Design review of a minibinder for the FDX-ACB domain of phenylalanine-tRNA ligase

The target is the FDX-ACB domain of the phenylalanine-tRNA ligase beta subunit from Geobacter sulfurreducens. The site consists mostly of beta strands, where hydrophobic and charged side chains lie together, along with nearby loops and the start of a helix.

Target sequence: SRFPDTFRDIAILVADETPAADIVRCIDGLRIREIESAAVFDLYKGVHVPEGKKSIAVRVRYRSTEKTLSDDEVSPLHQKVVDSLVAKLGATIR

The starting design is a helical minibinder of 94 residues: SELEREYAELYREVKAARAEAAKKTGNYPFPEAFLGKSPEELKKLADELAKEYDSPLAKRIAKTRDEAEAEGASEDDLLLAELMYAELVHILSQ

The two are predicted to dock like this:
């Protein structure tokens, strides 16, 4: 691509029963053109995580084929990602 | 469970290794080359790096991963094990 990407990391709590793959599928399901990828890079089930929950870290990459995206342009897209994870998976943002 | 306890112990040790590495560089983000990879892909990448590095911790993680797979561990548990292995071997290779 002629334009660099940027990314945001999210730490979320979800029920143990929610597969990590569901998070990526939820983000992909938004069909947001500017989302280049979403990947889980950490999964934690230890101290300070409520029983029955797990903490998952996700990196979401944003890119445009037409320009370099500014923070003002990424933030509303990222908010849509966060809102969907909360609404569809019952996620809690950390 | 015993497997969950073993993962928690290994997770703490890997994070300690990352914190120690970060003292030398000021930051040690999760390696870009490993993002979005399947557990099998992570294993291949980490095994290649591991040819030159030997660590009791890396061996314990590999053993725990193999035992978990044999016992039918969830996809998330296998992903966590491979992420820990890949991260540790990458740290050792630097």
């Amino acid at each position: 691509s002629r334009f660099p990407d940027t990314f945001r990391d999210i730490a979320i709590l979800v029920a143990d029963e929610t597969p990590a793959a569901d998070i990526v599928r939820c983000i992909d399901g938004l069909r947001i053109r500017e989302i280049e990828s979403a990947a889980v890079f950490d999964l934690y089930k230890g101290v300070h995580v409520p029983e029955g929950k797990k903490s998952i870290a996700v990196r979401v990459r944003y890119r445009s084929t037409e320009k370099t995206l500014s923070d003002d342009e990424v933030s509303p897209l990222h908010q849509k990602v966060v809102d969907s994870l909360v609404a569809k998976l019952g996620a809690t943002i950390r | 469970s015993e497997l969950e306890r073993e993962y928690a112990e290994l997770y703490r040790e890997v994070k300690a290794a990352r914190a120690e590495a970060a003292k030398k560089t000021g930051n040690y983000p999760f390696p870009e080359a490993f993002l979005g990879k399947s557990p099998e892909e992570l294993k291949k990448l980490a095994d290649e790096l591991a040819k030159e590095y030997d660590s009791p911790l890396a061996k314990r993680i590999a053993k725990t991963r193999d035992e978990a797979e044999a016992e039918g561990a969830s996809e998330d548990d296998l992903l966590l094990a491979e992420l820990m292995y890949a991260e540790l071997v990458h740290i050792l290779s630097q």

Every structure and binding outcome described here is computed, and none has been measured.

Three parts of the starting binder meet the target. On its first helix, Y11 hydrogen bonds to target D42 and rests against D42 and Y44, while K15 forms a salt bridge with D42. In a binder loop, F30 and L35 lie against target F41, and E32 pairs with target R59 and R61. On the fourth helix, D76 sits by target A20 and K54, D77 pairs with target K45, and L80 and L83 cover target L43 and F41 respectively. Each candidate is made from the best design so far, called the template, and is compared with it.

The first candidate swaps D to Q at position 76, and the model expects greatly diminished binding. The aspartate fits against target P19, A20 and L43, hydrogen bonds to the A20 backbone and forms a salt bridge with K54. With glutamine, the binder cannot be placed on the target with confidence. A longer, neutral side chain plausibly suits neither the spacing nor the charge here, and D76 stays.

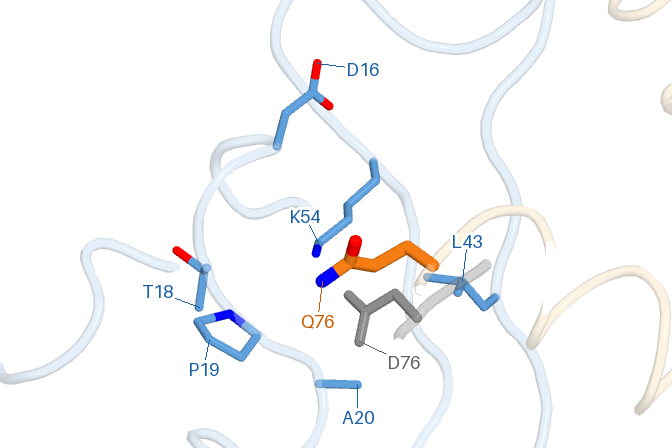
D to Q at position 76, with the old side chain in gray, the new one in orange, and target residues including P19, A20, L43 and K54 in blue. Each close-up shows one of several predicted models, with close polar atoms joined by dashes; the text follows the consensus of the predictions, so the two can differ.

Swapping G to E at position 36 appears highly detrimental to predicted binding. This loop glycine only grazes target A39, yet the glutamate version has no reliable docked position. So small a contact does not explain the result, though the loop may need glycine's backbone freedom or lack room for a charged side chain. The swap is dropped.

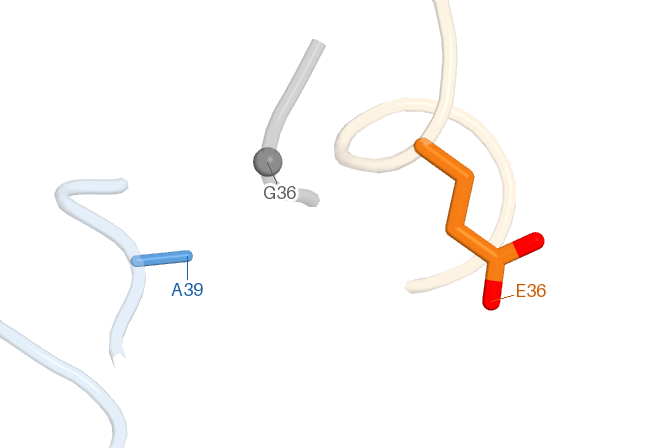
G to E at position 36, overlaid on the template's pose beside target A39.

The candidate with D to G at position 76 looks like a long step backward in the prediction. Glycine removes the side chain that reaches target K54 and the A20 backbone, and no convincing complex emerges. Excess length cannot be the problem this time, which points to the missing carboxylate, although glycine may also loosen the fourth helix. The template is unchanged.

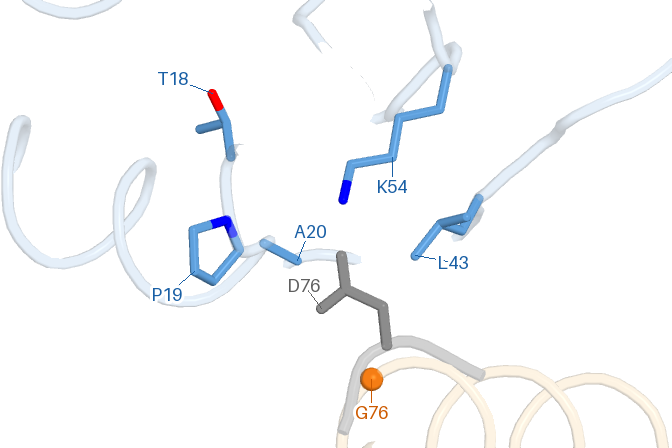
D to G at position 76, overlaid on the template's pose near target P19, A20, L43 and K54.

Changing R to L at position 12 likely favors complex formation, according to the model. The position is on the first helix, next to binder Y11, and neither side chain keeps a contact with the target. Leucine may help the binder's own packing, but the interface offers no direct explanation. This candidate becomes the template.

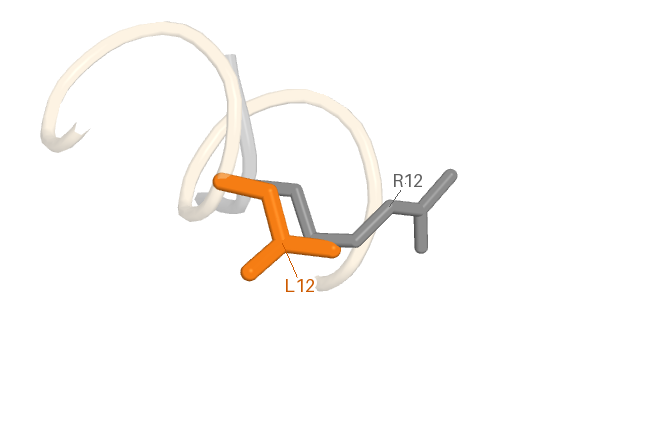
R to L at position 12, with no target residue close enough to show.

Given P to R at position 29, the model expects improved binding. The loop proline makes no lasting contact, whereas arginine lies against target F7, despite coming near the like charge of target R59. Elsewhere, binder R18 replaces K15 as the salt bridge partner of target D42, binder L79 gains contact with target L43, and binder L83 loses a contact with target D42. Arginine's long chain and flat end suit an aromatic ring, so the gain may come from reaching F7, from the wider adjustment, or from both. R29 joins L12 in the template.

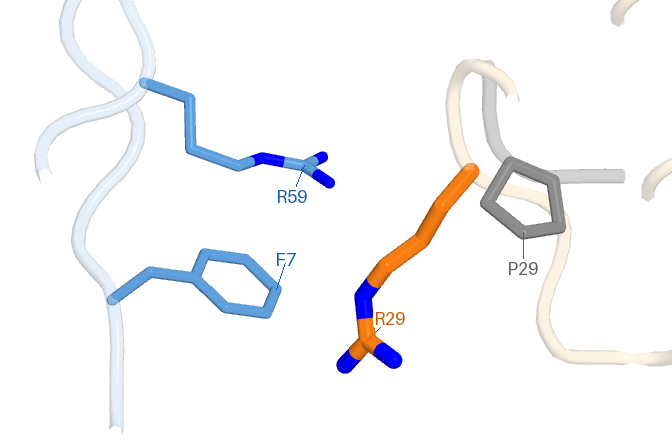
P to R at position 29, with target F7 and R59.

Swapping L to Y at position 35 appears very damaging to modelled binding. The loop leucine rests on target A39 and F41. Tyrosine keeps A39, lies against target R59 and R61, and hydrogen bonds to target S37 and to the backbones of S37 and R59, but it leaves F41. The new polar contacts seem a poor exchange for hydrophobic cover on that ring, so L35 stays.

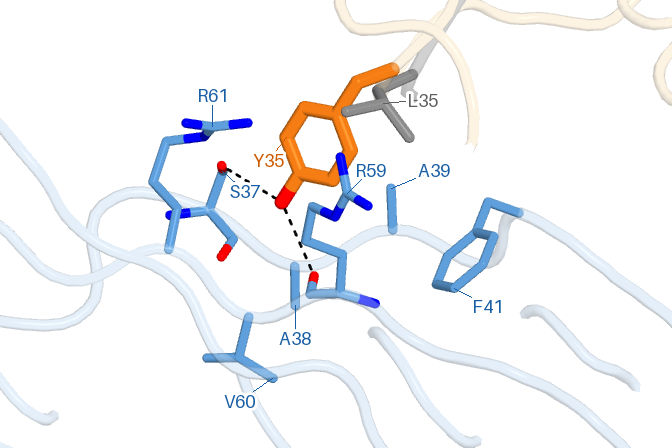
L to Y at position 35, among target S37, A39, F41, R59 and R61.

The candidate with D to W at position 77 looks like a step backward for predicted binding. The aspartate on the fourth helix pairs with target K45, while tryptophan finds no stable partner. Binder L79 also loses its contact with target L43. The large ring apparently gives nothing in return for the lost charge pair, and it is not kept.

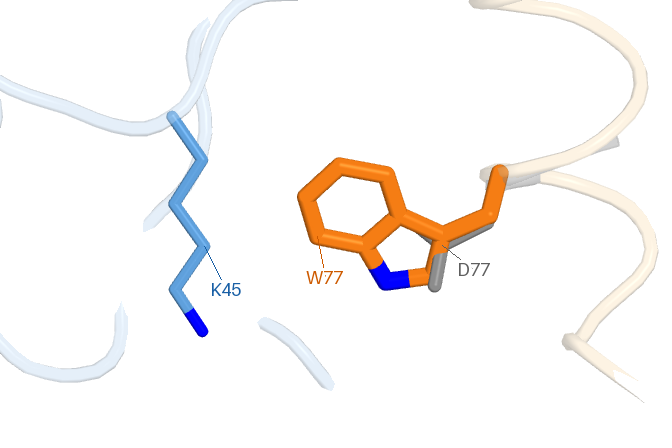
D to W at position 77, beside target K45.

Changing A to V at position 33 likely leaves complex formation about the same in the model. Neither residue engages the target from this loop position, so the small increase in bulk seems tolerated. The template keeps alanine.

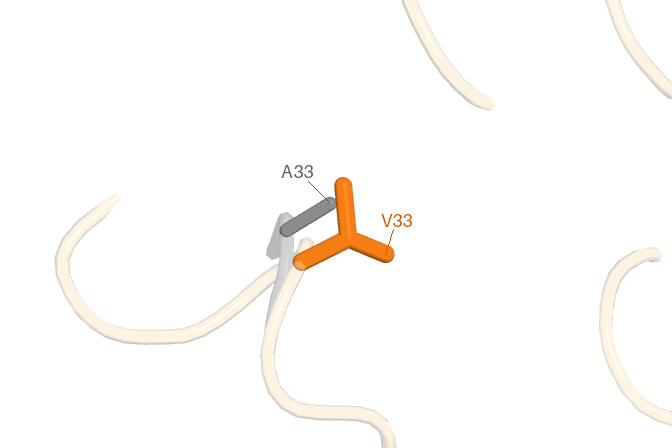
A to V at position 33, with no target residue near enough to draw.

With D to R at position 76, the model expects sharply diminished binding. A short acid paired with target K54 becomes a long base that would tend to repel it, and the binder has no dependable placement. Arginine also lacks the carboxylate that accepts a hydrogen bond from the target's A20 backbone. D76 is retained.

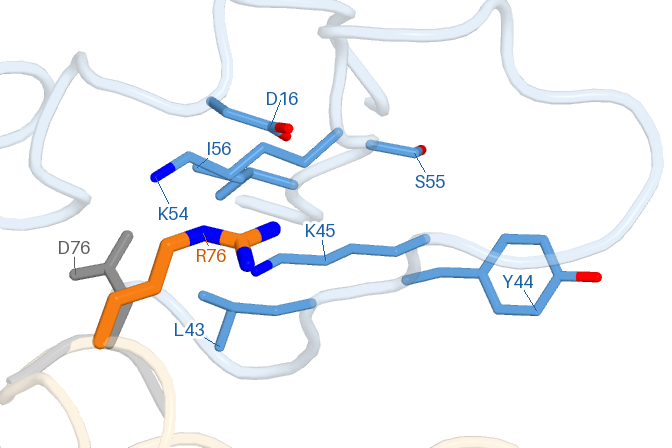
D to R at position 76, overlaid on the template's pose near target D16, L43, K45 and K54.

Swapping L to N at position 83 appears strongly detrimental to computed binding. Leucine reaches from the fourth helix to target F41, the ring also contacted by binder F30 and L35. With asparagine, the model settles on no trustworthy complex. A polar amide is probably a poor fit for this hydrophobic cluster, and asparagine is also less suited to a helix. Leucine stays.

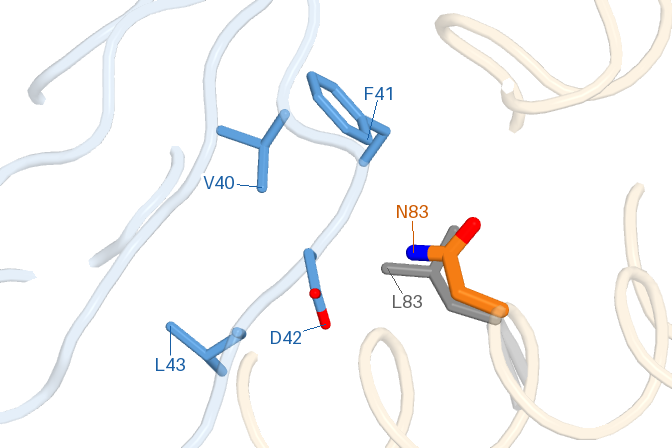
L to N at position 83, with target V40, F41, D42 and L43.

The candidate with L to M at position 79 looks like a setback in the prediction. Leucine on the fourth helix sits against target L43, which methionine only brushes. Both are hydrophobic, so the difference probably lies in shape, with branched leucine filling the space better than a flexible, unbranched chain. The template keeps L79.

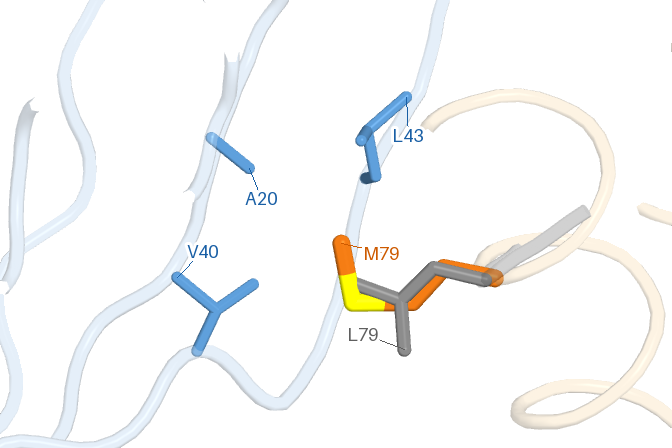
L to M at position 79, with target A20, V40 and L43.

Together, F to W at position 30, L to I at position 35 and D to I at position 76 are predicted to disfavor complex formation heavily. The two loop swaps reshape side chains that meet target F41, and the third removes the charge facing target K54. No reliable arrangement remains. Losing D76 could be enough, judging by the single swaps there, but the three effects cannot be separated and none is carried forward.

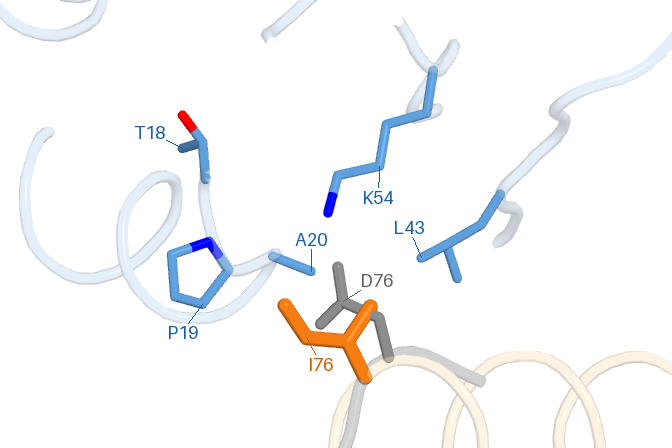
D to I at position 76, overlaid on the template's pose by target P19, A20, L43 and K54.

Given F to Y at position 34, the model expects essentially unaltered binding. Although it neighbors binder L35 in the loop, this ring has no persistent target contact with or without the added hydroxyl. The template stays as it is.

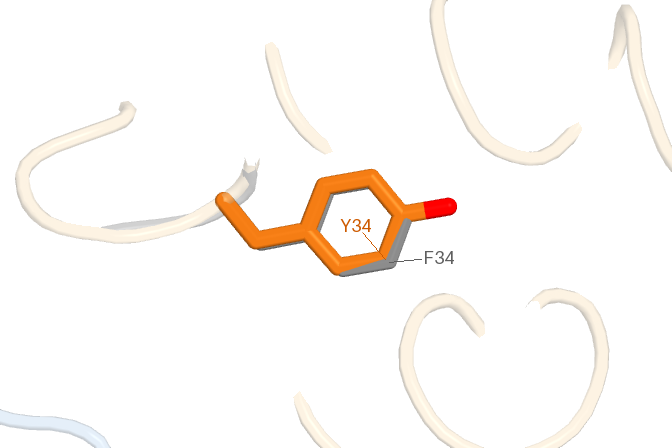
F to Y at position 34, with no target residue within drawing range.

Swapping D to N at position 76 appears severely detrimental to predicted binding. Asparagine still touches target L43 and hydrogen bonds to the backbones of target D16, T18 and A20. However, the salt bridge to K54 and the packing against P19 and A20 are gone, and binder L79 comes away from target L43. Since asparagine is nearly the same size as aspartate, this suggests that the negative charge matters and that neutral hydrogen bonds cannot replace it. D76 stays.

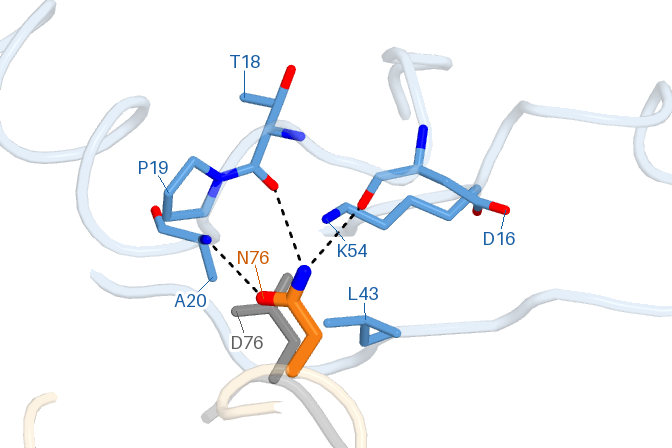
D to N at position 76, among target D16, T18, A20, L43 and K54.

The candidate combining R to G at position 18, L to Y at position 35 and L to F at position 79 looks, frankly, like a major step backward in the model. In the template, these residues meet target D42, the A39 and F41 patch, and L43 respectively. The candidate cannot be docked with any certainty. Tyrosine at 35 is already costly alone, so the effects of the other two swaps remain unclear. All three are discarded.

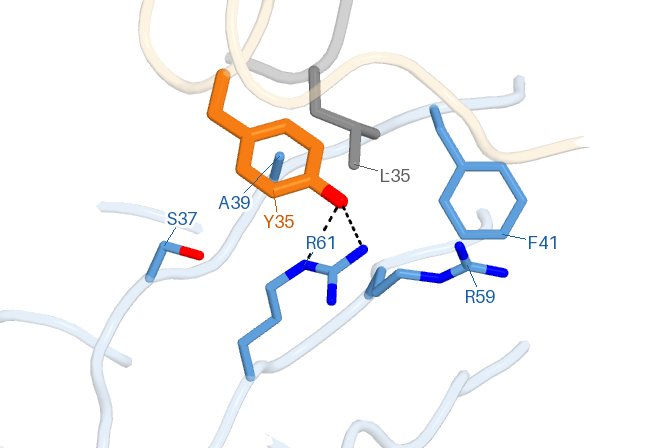
L to Y at position 35 in the combined candidate, with target S37, A39, F41, R59 and R61.

Changing F to Y at position 34, E to I at position 69 and E to F at position 82 likely favors complex formation, as modelled. The positions lie in the loop, the third helix and the fourth helix, and none holds a target contact before or after, so direct contacts do not explain the gain. Replacing two glutamates with hydrophobic residues might firm up the binder's fold. Y34 alone makes little difference, which hints at the other two swaps or at a joint effect. All three enter the template.

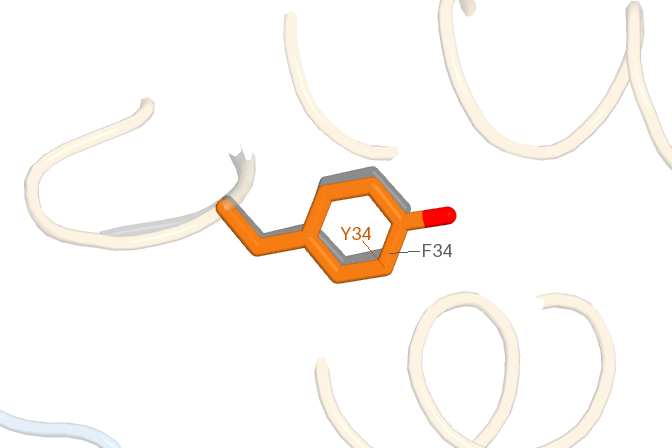
F to Y at position 34 in the combined candidate, with no target residue close enough to appear.

Given Y to L at position 11, the model expects diminished binding. Leucine on the first helix preserves the contact with target Y44 but loses both the hydrogen bond and the packing with target D42. Tyrosine seems useful because it offers a ring and a hydroxyl together, and it is retained.

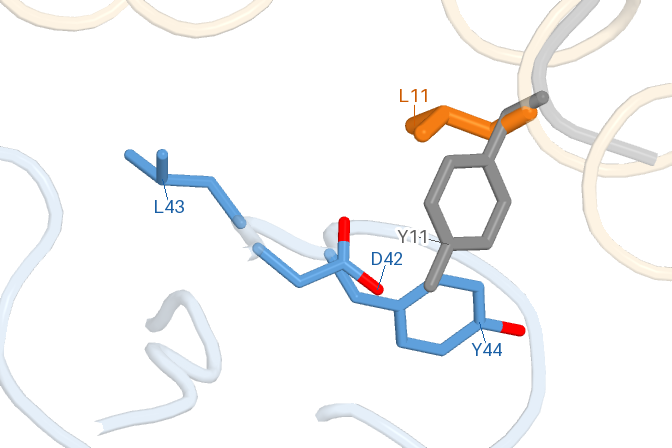
Y to L at position 11, with target D42, L43 and Y44.

The combination of Y to F at position 11, L to K at position 35 and D to I at position 76 appears highly detrimental to computed binding. It removes the hydroxyl that bonds to target D42, puts a charge where leucine meets target A39, F41 and R59, and takes away the partner of target K54. The resulting placement is uncertain. Each swap could contribute, and the template is unchanged.

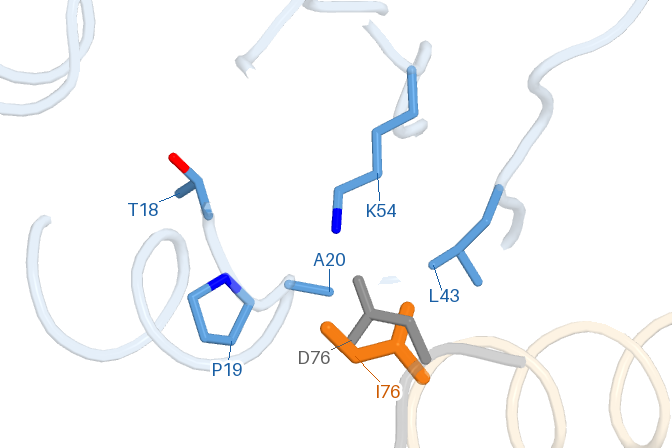
D to I at position 76 in this candidate, overlaid on the template's pose near target P19, A20, L43 and K54.

The candidate with Y to T at position 11, F to E at position 30 and L to Y at position 35 looks like a large loss in predicted binding. Threonine is probably too short to span target D42 and Y44, glutamate replaces a ring beside target F41 with a charge, and tyrosine at 35 repeats an unfavorable swap. No credible complex is found, and the loss cannot be divided among the three. None is kept.

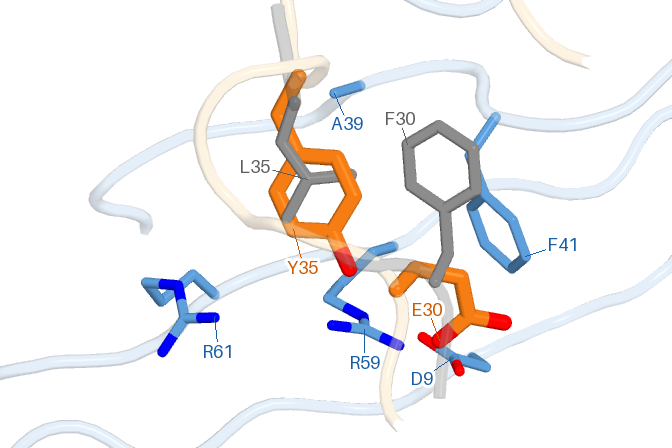
L to Y at position 35 and F to E at position 30, overlaid on the template's pose with target D9, A39, F41, R59 and R61.

The best design carries five swaps: R to L at position 12, P to R at position 29, F to Y at position 34, E to I at position 69 and E to F at position 82. Its predicted binding is far better than that of the starting design, and its interface is modelled with confidence.

Final sequence: SELEREYAELYLEVKAARAEAAKKTGNYRFPEAYLGKSPEELKKLADELAKEYDSPLAKRIAKTRDEAIAEGASEDDLLLAFLMYAELVHILSQ

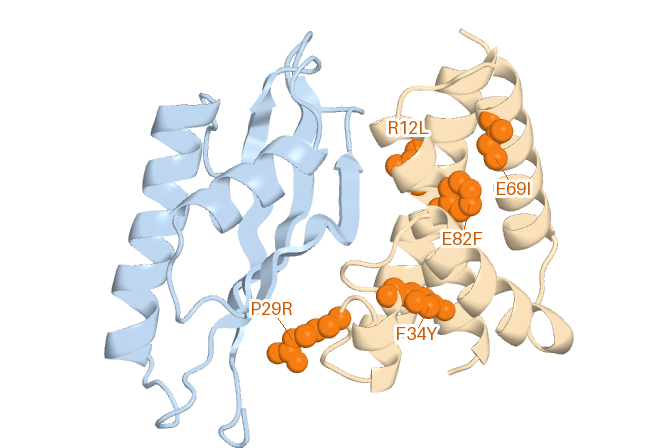
The whole final complex, with the target in pale blue, the binder in pale orange and the side chains that differ from the start as orange spheres.

The predictions most clearly favor an aspartate at binder position 76, where one short, charged side chain reaches both target K54 and the A20 backbone. Glutamine, glycine, arginine and asparagine all fare far worse. They also favor close hydrophobic cover, with binder F30, L35 and L83 on target F41, and binder L79 and L80 on target L43. Leucine is preferred over tyrosine at 35, methionine at 79 and asparagine at 83, while the roles of F30 and L80 are inferred mainly from their contacts.

Around that center, the favored design has tyrosine at 11 for target D42 and Y44, and arginine at 29 against target F7. It pairs binder R18 with target D42 and binder E32 with target R59 and R61, though neither pairing is tested alone. Aspartate is preferred to tryptophan at 77, even though its bridge to target K45 is not among the final design's steady contacts. The predictions argue against removing the charge at 76, putting polar groups against target F41, or replacing binder G36 with glutamate. They favor preserving the established contacts and exploring positions at the rim of the interface or away from it.